The target is a ribosomal subunit interface protein from Flavobacteriia, and the sequence used may be just one domain of it.

Target sequence: MNIQIQAVNFNADKKLVKLIEDKIQSLTRYYDRIVGAEVYLKVQKTSEKNNKSVDLKISIPGKDPVVKKTSNTFEDALLQAISAMKNNLKRLKEKQRE

Starting nanobody (VHH): DVQLQESGGGLVQAGGSLRLSCAASGSVDDLLALGWWRQAPGKEREFVARIYTPDNPELADSVKGRFTISIDSAENTLALQMNRLKPEDTAVYYCFAFDDKEYWGQGTQVTVSS

Computed backbone of the complex, before any changes:
Amino acid sequence: MNIQIQAVNFNADKKLVKLIEDKIQSLTRYYDRIVGAEVYLKVQKTSEKNNKSVDLKISIPGKDPVVKKTSNTFEDALLQAISAMKNNLKRLKEKQRE
Amino acid sequence: DVQLQESGGGLVQAGGSLRLSCAASGSVDDLLALGWWRQAPGKEREFVARIYTPDNPELADSVKGRFTISIDSAENTLALQMNRLKPEDTAVYYCFAFDDKEYWGQGTQVTVSS
């Protein structure tokens, strides 16, 4: 799986990058035909709290589901994005079998 | 819903060790985060340790170097190894998990005597 991670105007540390890669890889438990993923990490200047944004795009054959989550930390935003994407992928898998 | 059950608590002398375990009703591999919080009498519940993946543990500063958090996928358990215990570690220890929401165990008592 090809994973592209972009931190907008800052440097993401190695532990955060590893966590993102591991969590995206875990999504294959719920959809086995993931081609790639794109992640944008952004600090929004509208607030000093709840301003860490994770945009997650998962590429599958025929569709590119997207989720965006914001939280106080990137780790929390990531967990929320992965939870939402897991549900999206489960729903898409069910439609595929019908 | 995920059910969590702690075990391994007890009474130990200062300087000793305990190993806590947390059994989950579903696969631990399906949970996005697992962890331990503790609550001493008269105090707020406080973070002890969290693990996002086996390679990505996070520990509170007060327990770094003494505690280790791990997942055993074969046994389907979360563990907390507690070494060089101090009386200040005395608390009820709660297992925590996150997936679609937060899940909490019932707690296990750890008492460290001087």

The site was helical, with a hydrophobic patch (L16, L19, L79, I82) among basic residues (K15, K23, R29, K86), acidic ones (D22, E75, D76), Y30 and S83. Numbering runs sequentially along each chain and follows no antibody scheme. All structures and all shifts in binding were computed, and none was checked by experiment.

In the starting design, which served as the first baseline, CDR1 met target K23, R29, Y30, L79, I82, S83 and K86 through D30 and L32. CDR2 lay against target L19, K23, E75 and L79, mainly through Y52. CDR3 reached target L79 with F98, and S83 and K86 with D99.

## Mutant 1: L31E

L31E in CDR1 lowered predicted affinity sharply. The leucine had only grazed target K23, and the glutamate version could not be placed reliably on the target. So slight a contact does not explain the loss; the leucine may have helped shape the loop.

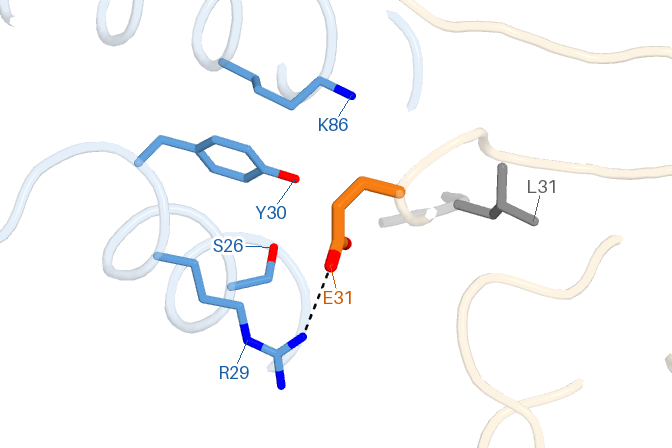
L31E near target S26, R29, Y30 and K86, with the old side chain gray, the new one orange and target residues blue. Dashes in these pictures mark polar contacts in a single prediction; some don't hold up in repeat predictions, and the text doesn't count them.

## Mutant 2: S27G

S27G, also in CDR1, scored far below the baseline in silico. The serine had no lasting contact with the target, yet the model gave no dependable complex for the mutant. Glycine allows more backbone motion and may have loosened the loop.

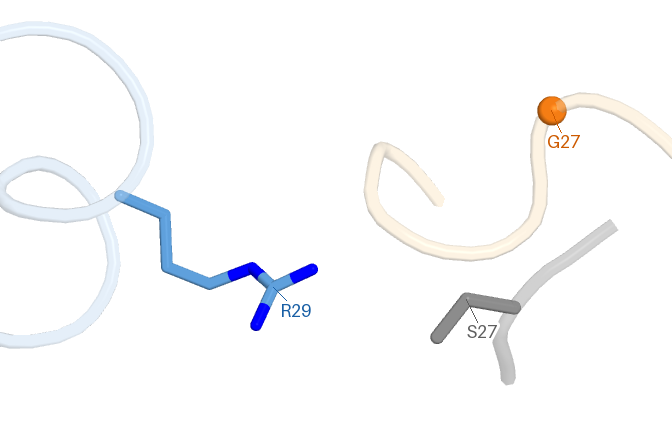
S27G, overlaid on the baseline pose, with target R29.

## Mutant 3: Y52L

With Y52L in CDR2, predicted affinity increased greatly, and this mutant became the baseline. Like the tyrosine, the leucine packed against target L19, E75 and L79 and made a backbone hydrogen bond with K23. Binder R50 also gained a salt bridge to target D76. The smaller aliphatic side chain probably fitted the target's leucines better, letting CDR2 settle into place.

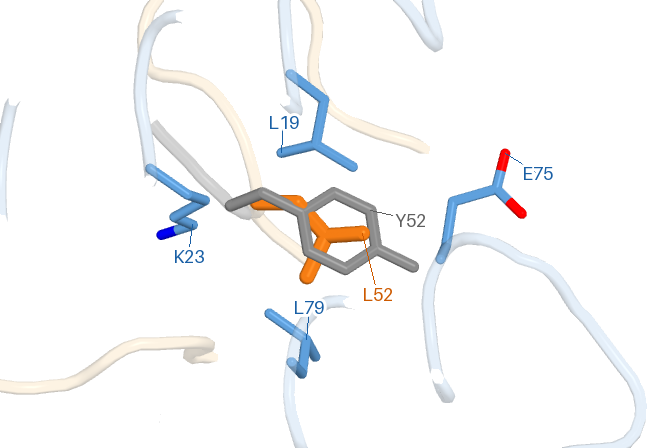
Y52L among target L19, K23, E75 and L79.

## Mutant 4: T53Q

The modelled interaction got much weaker with T53Q in CDR2. The threonine's hydrogen bond to target D22 gave way to a backbone hydrogen bond with K23. Binder L52 lost its own bond to K23 and binder D30 its bond to target Y30, although binder D29 gained a backbone bond with target R29. The longer side chain seems to have shifted the fit in both loops.

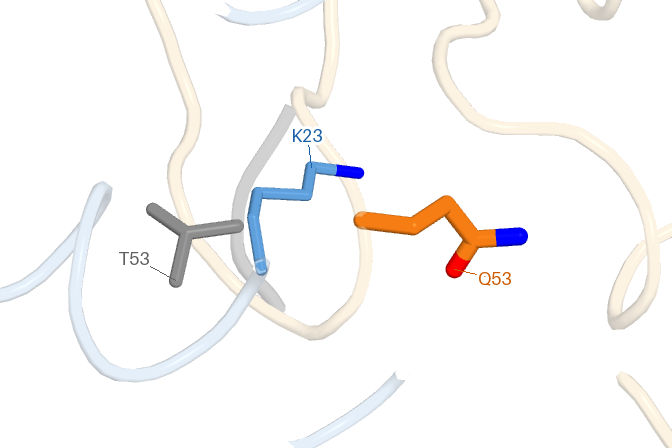
T53Q beside target K23, with the old binder overlaid on the new pose.

## Mutant 5: D100F

D100F in CDR3 underperformed the baseline in silico by a wide margin. The aspartate had hardly touched target S83, whereas the phenylalanine made a backbone hydrogen bond there and packed on N87. These added contacts do not account for the result. Possibly an acid suited the polar surroundings of target K86 better than a hydrophobic ring.

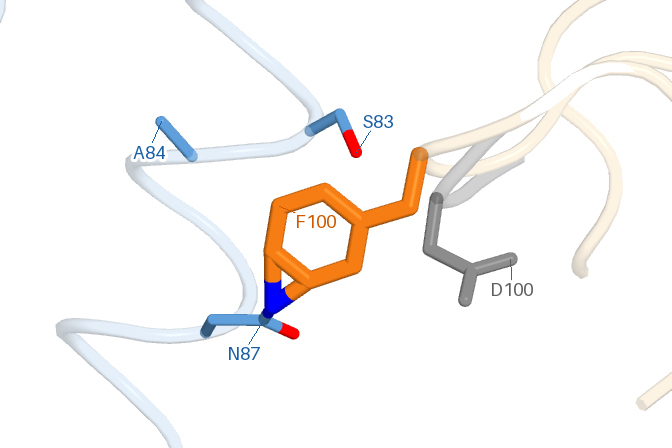
D100F with target S83, A84 and N87.

## Mutant 6: D30E+D100L

Predicted affinity decreased with D30E+D100L, in CDR1 and CDR3. E30 kept the salt bridge to target R29 and the hydrogen bond to Y30, and added packing on Y30 and a backbone bond with K86. L100 packed on target S83 and N87 and made a backbone hydrogen bond with S83, while binder D99 lost its equivalent bond. Binder D29 gained a backbone bond with target R29. This mutant alone could not separate the two changes.

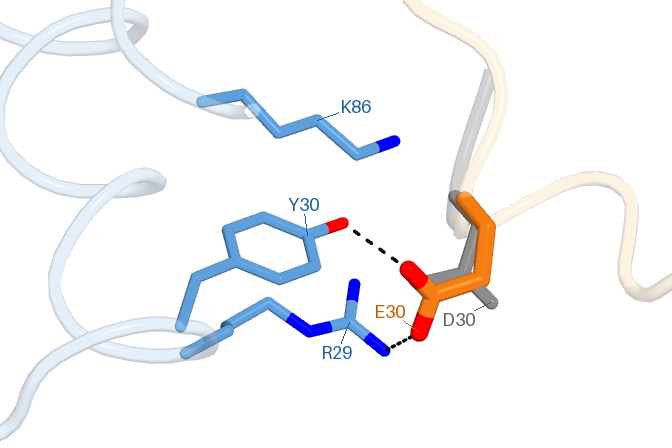
D30E with target R29, Y30 and K86.

## Mutant 7: D100L

D100L on its own also gave lower predicted affinity than the baseline. Again the backbone hydrogen bond with target S83 passed from binder D99 to L100. This change may therefore have been enough to explain the preceding result. Both hydrophobic replacements for D100 fared worse, consistent with a preference for its charge or polarity.

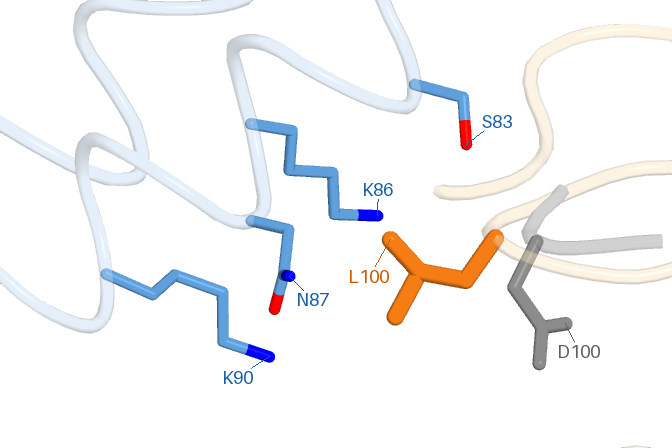
D100L near target S83, K86, N87 and K90.

## Mutant 8: L32M+E58R

L32M+E58R, in CDR1 and CDR2, scored far below the baseline in the prediction. L32 had packed on target I82 and S83, with a backbone hydrogen bond to K23, while E58 had sat near the like-charged target E75. Arginine might have been expected to complement that acid, but no reliable binding arrangement emerged, and neither change could be singled out.

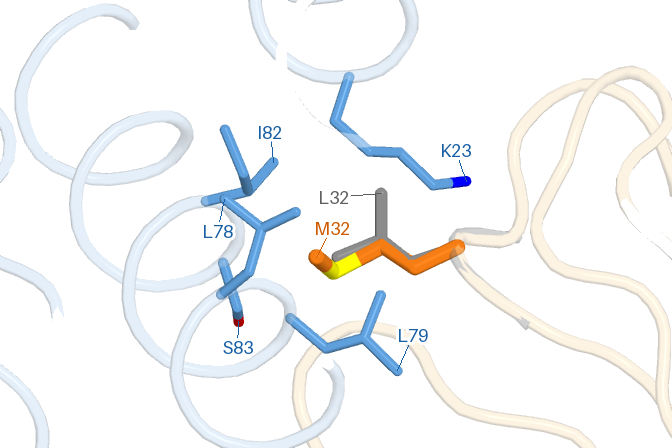
L32M, overlaid on the baseline pose, with target K23, L78, L79, I82 and S83.

## Mutant 9: L32Y+D99P

Predicted affinity fell steeply with L32Y+D99P, in CDR1 and CDR3. The model could not settle on a complex. Tyrosine is bulkier than the leucine that had rested on target I82 and S83. Proline has neither the charge for D99's salt bridge to target K86 nor a backbone NH, and it restricts loop shape. Either change could have been responsible.

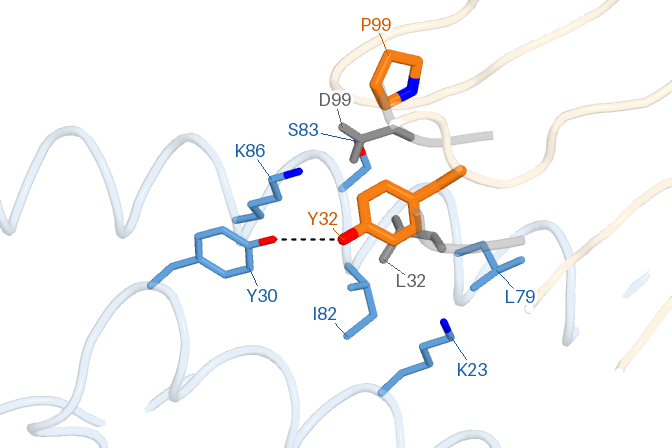
L32Y+D99P with target K23, Y30, L79, I82, S83 and K86.

## Mutant 10: A33L

A33L in CDR1 made the modelled interaction much weaker. The alanine had just brushed target L79, and the leucine packed against it. That looks favorable by itself, but binder L52 and F98 already used L79, so the extra bulk may have crowded them.

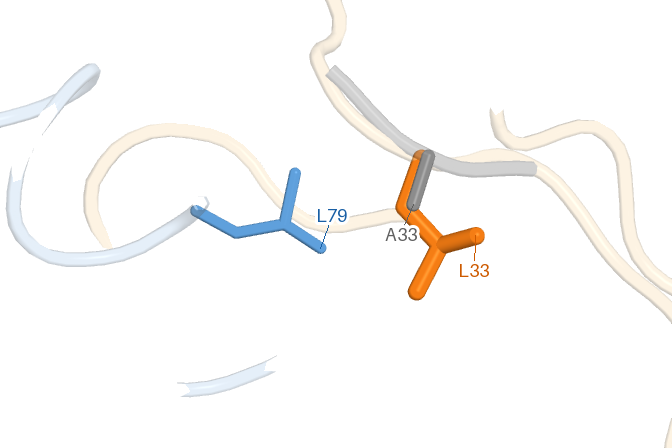
A33L beside target L79.

## Mutant 11: D55Q+E58Q

D55Q+E58Q in CDR2 outperformed the baseline in silico, and both changes were carried forward. D55 had grazed target K18, while Q55 made no lasting contact. Q58 only brushed target E75, without the like-charge pairing of E58. Binder T53 gained hydrogen bonds with target K23 as L52 lost its own, and binder P54 packed on target D22. Relief of repulsion is a plausible cause, though neither change was tested alone.

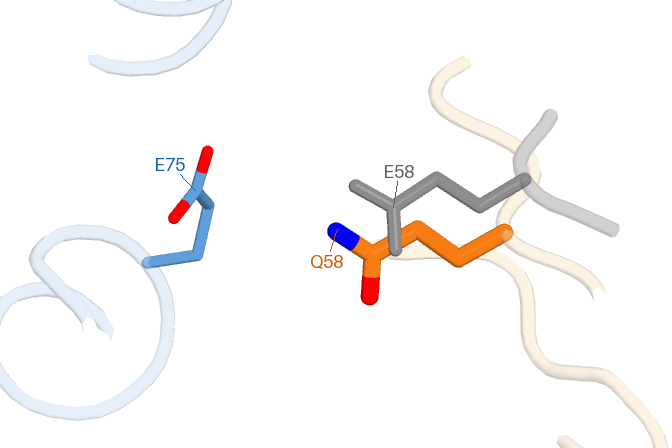
E58Q with target E75.

## Mutant 12: D29E+A33L

For D29E+A33L, both in CDR1, predicted affinity was far lower. D29 and A33 had made only glancing contact with target R29 and L79 respectively, and the mutant's placement was uncertain. A33L had already been costly alone, so little could be concluded about D29E.

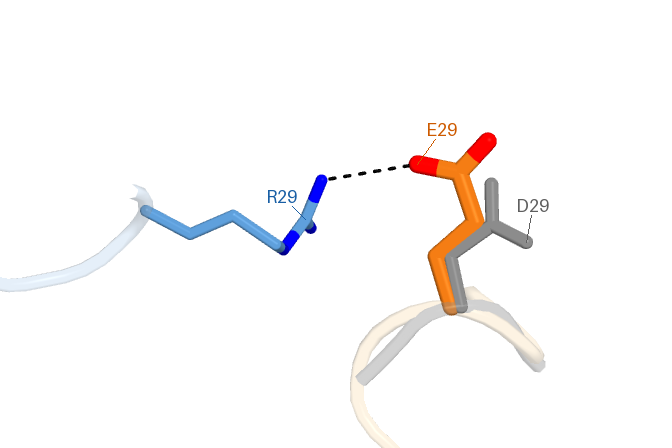
D29E near target R29.

## Mutant 13: L32S

L32S in CDR1 brought a large decrease in predicted affinity. Serine kept the backbone hydrogen bond with target K23 but lost the packing on I82 and S83. This suggests that the position needed a hydrophobic side chain large enough to cover that surface.

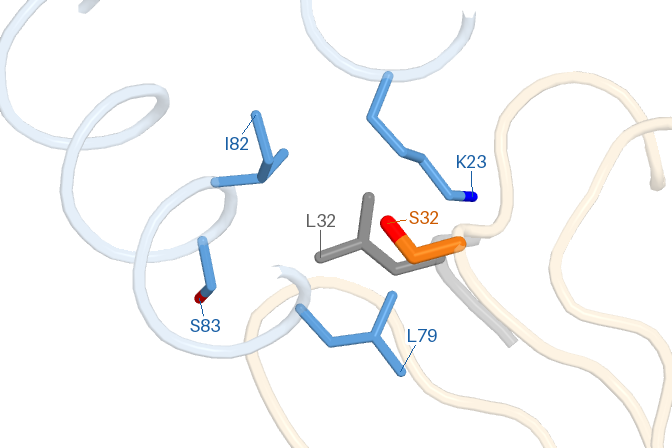
L32S with target K23, L79, I82 and S83.

## Mutant 14: L52H

The modelled interaction weakened greatly with L52H in CDR2. The leucine had packed on target L19, E75 and L79, whereas the histidine version yielded no trustworthy complex. Since tyrosine had also trailed leucine, this spot appeared to prefer an aliphatic group to a ring carrying polar atoms.

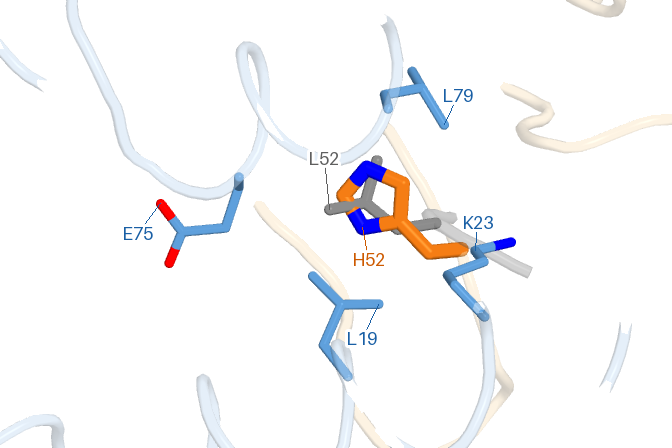
L52H among target L19, K23, E75 and L79.

## Mutant 15: N56Y

N56Y in CDR2 increased predicted affinity and was kept in the baseline. The asparagine had packed only on target K15. Tyrosine spanned K15, L19 and E75 and hydrogen-bonded to E75, so its ring and hydroxyl probably both suited this partly hydrophobic, partly charged surface. The backbone bond with target K23 returned to binder L52, while T53 lost its bonds to K23 and P54 its packing on target D22.

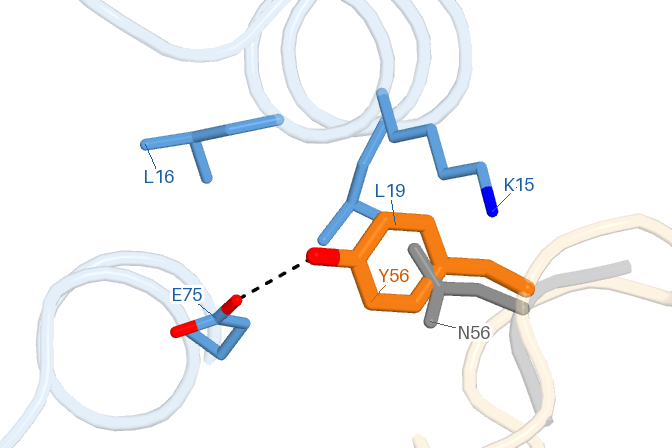
N56Y with target K15, L16, L19 and E75.

## Mutant 16: D30N+L32Y

D30N+L32Y in CDR1 underperformed heavily in silico. N30 barely reached target R29 and Y30, losing the salt bridge and hydrogen bonds of D30. Y32 kept the backbone bond with target K23 and the packing on S83 and hydrogen-bonded to K86, but left I82. Binder F98 and D99 lost their contacts with target S83, the K23 bonding moved from binder L52 to T53, and binder D29 gained a backbone bond with target R29. The lost charge and the added bulk may both have mattered.

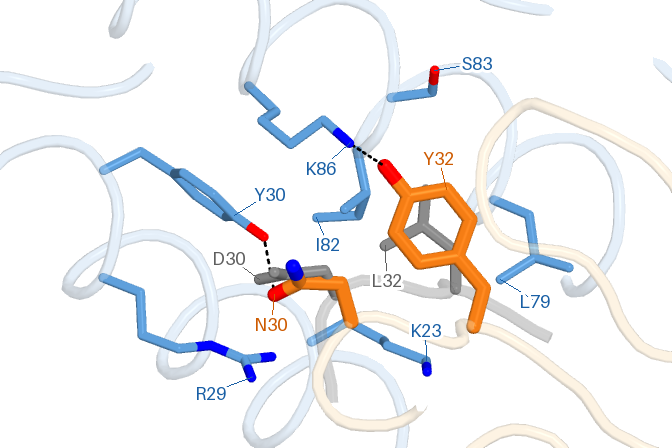
D30N+L32Y with target K23, R29, Y30, L79, I82, S83 and K86.

## Mutant 17: R50G

Predicted affinity was much lower with R50G in CDR2. Glycine had no stable contact in place of the arginine's salt bridge to target D76. Binder D30 also lost its backbone bond with target K86, while binder D29 gained one with target R29. The salt bridge was probably important, though glycine may also have destabilized the base of the loop.

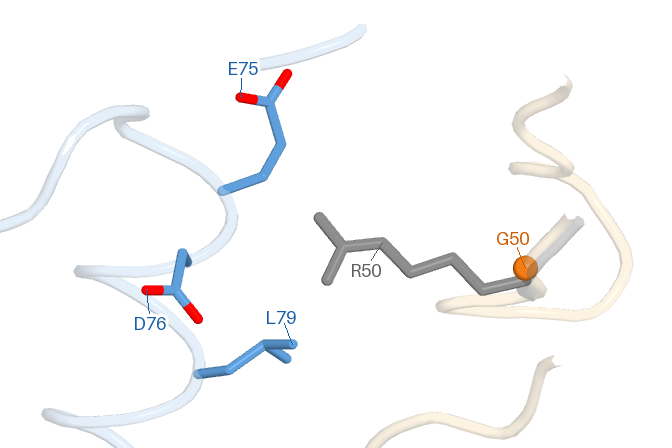
R50G with target E75, D76 and L79.

## Mutant 18: Y56Q

Y56Q in CDR2 scored well below the baseline, a large predicted loss. Glutamine packed only on target K15, giving up the contacts with L19 and E75, including the hydrogen bond. It thus resembled the earlier asparagine, suggesting that neither amide could match the tyrosine's coverage.

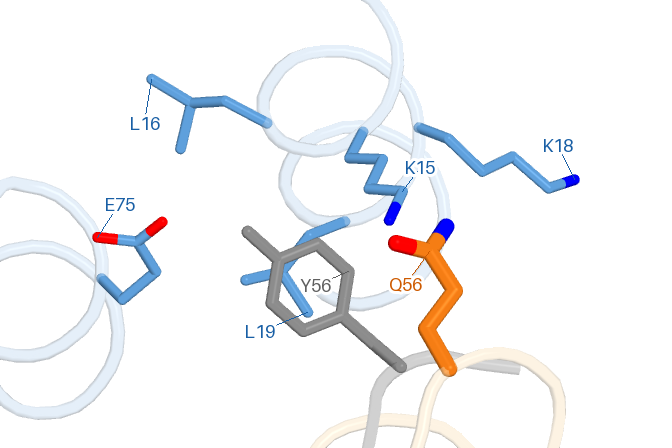
Y56Q with target K15, L16, K18, L19 and E75.

## Final design and target preferences

The best design was mutant 15, carrying Y52L+D55Q+N56Y+E58Q, all in CDR2. Its predicted affinity was far higher than that of the starting nanobody, and its interface was modelled with confidence.

Final sequence: DVQLQESGGGLVQAGGSLRLSCAASGSVDDLLALGWWRQAPGKEREFVARILTPQYPQLADSVKGRFTISIDSAENTLALQMNRLKPEDTAVYYCFAFDDKEYWGQGTQVTVSS

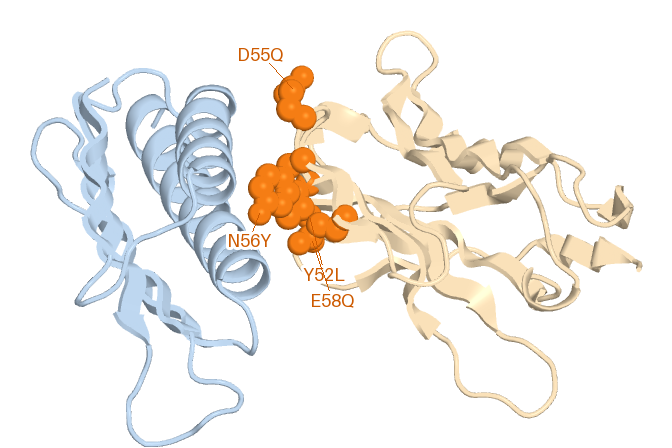
The whole final complex, with the target pale blue, the binder pale orange and side chains that differ from the start as orange spheres.

The predictions favored closely fitting hydrophobic side chains at the center: leucine at binder position 52 against target L19 and L79, and leucine at 32 against target I82 and S83. Binder F98, never varied, also covered target L79 and S83. Tyrosine was preferred at 56, where it lay across target K15 and L19 and hydrogen-bonded to E75.

Around this core, the favored design paired opposite charges: binder R50 with target D76, binder D30 with target R29, and binder D99 with target K86. Of these, only R50 was changed in isolation. Neutral glutamines at 55 and 58 were favored as a pair, plausibly because they removed an acid from beside target E75.

The predictions argued against polar rings at binder position 52, serine at 32, amides at 56, glycine at 50, extra bulk at 33 or 53, and hydrophobic residues at 100, even where these added contacts. They also favored retaining binder S27 and L31, which hardly met the target but may have held CDR1 in shape.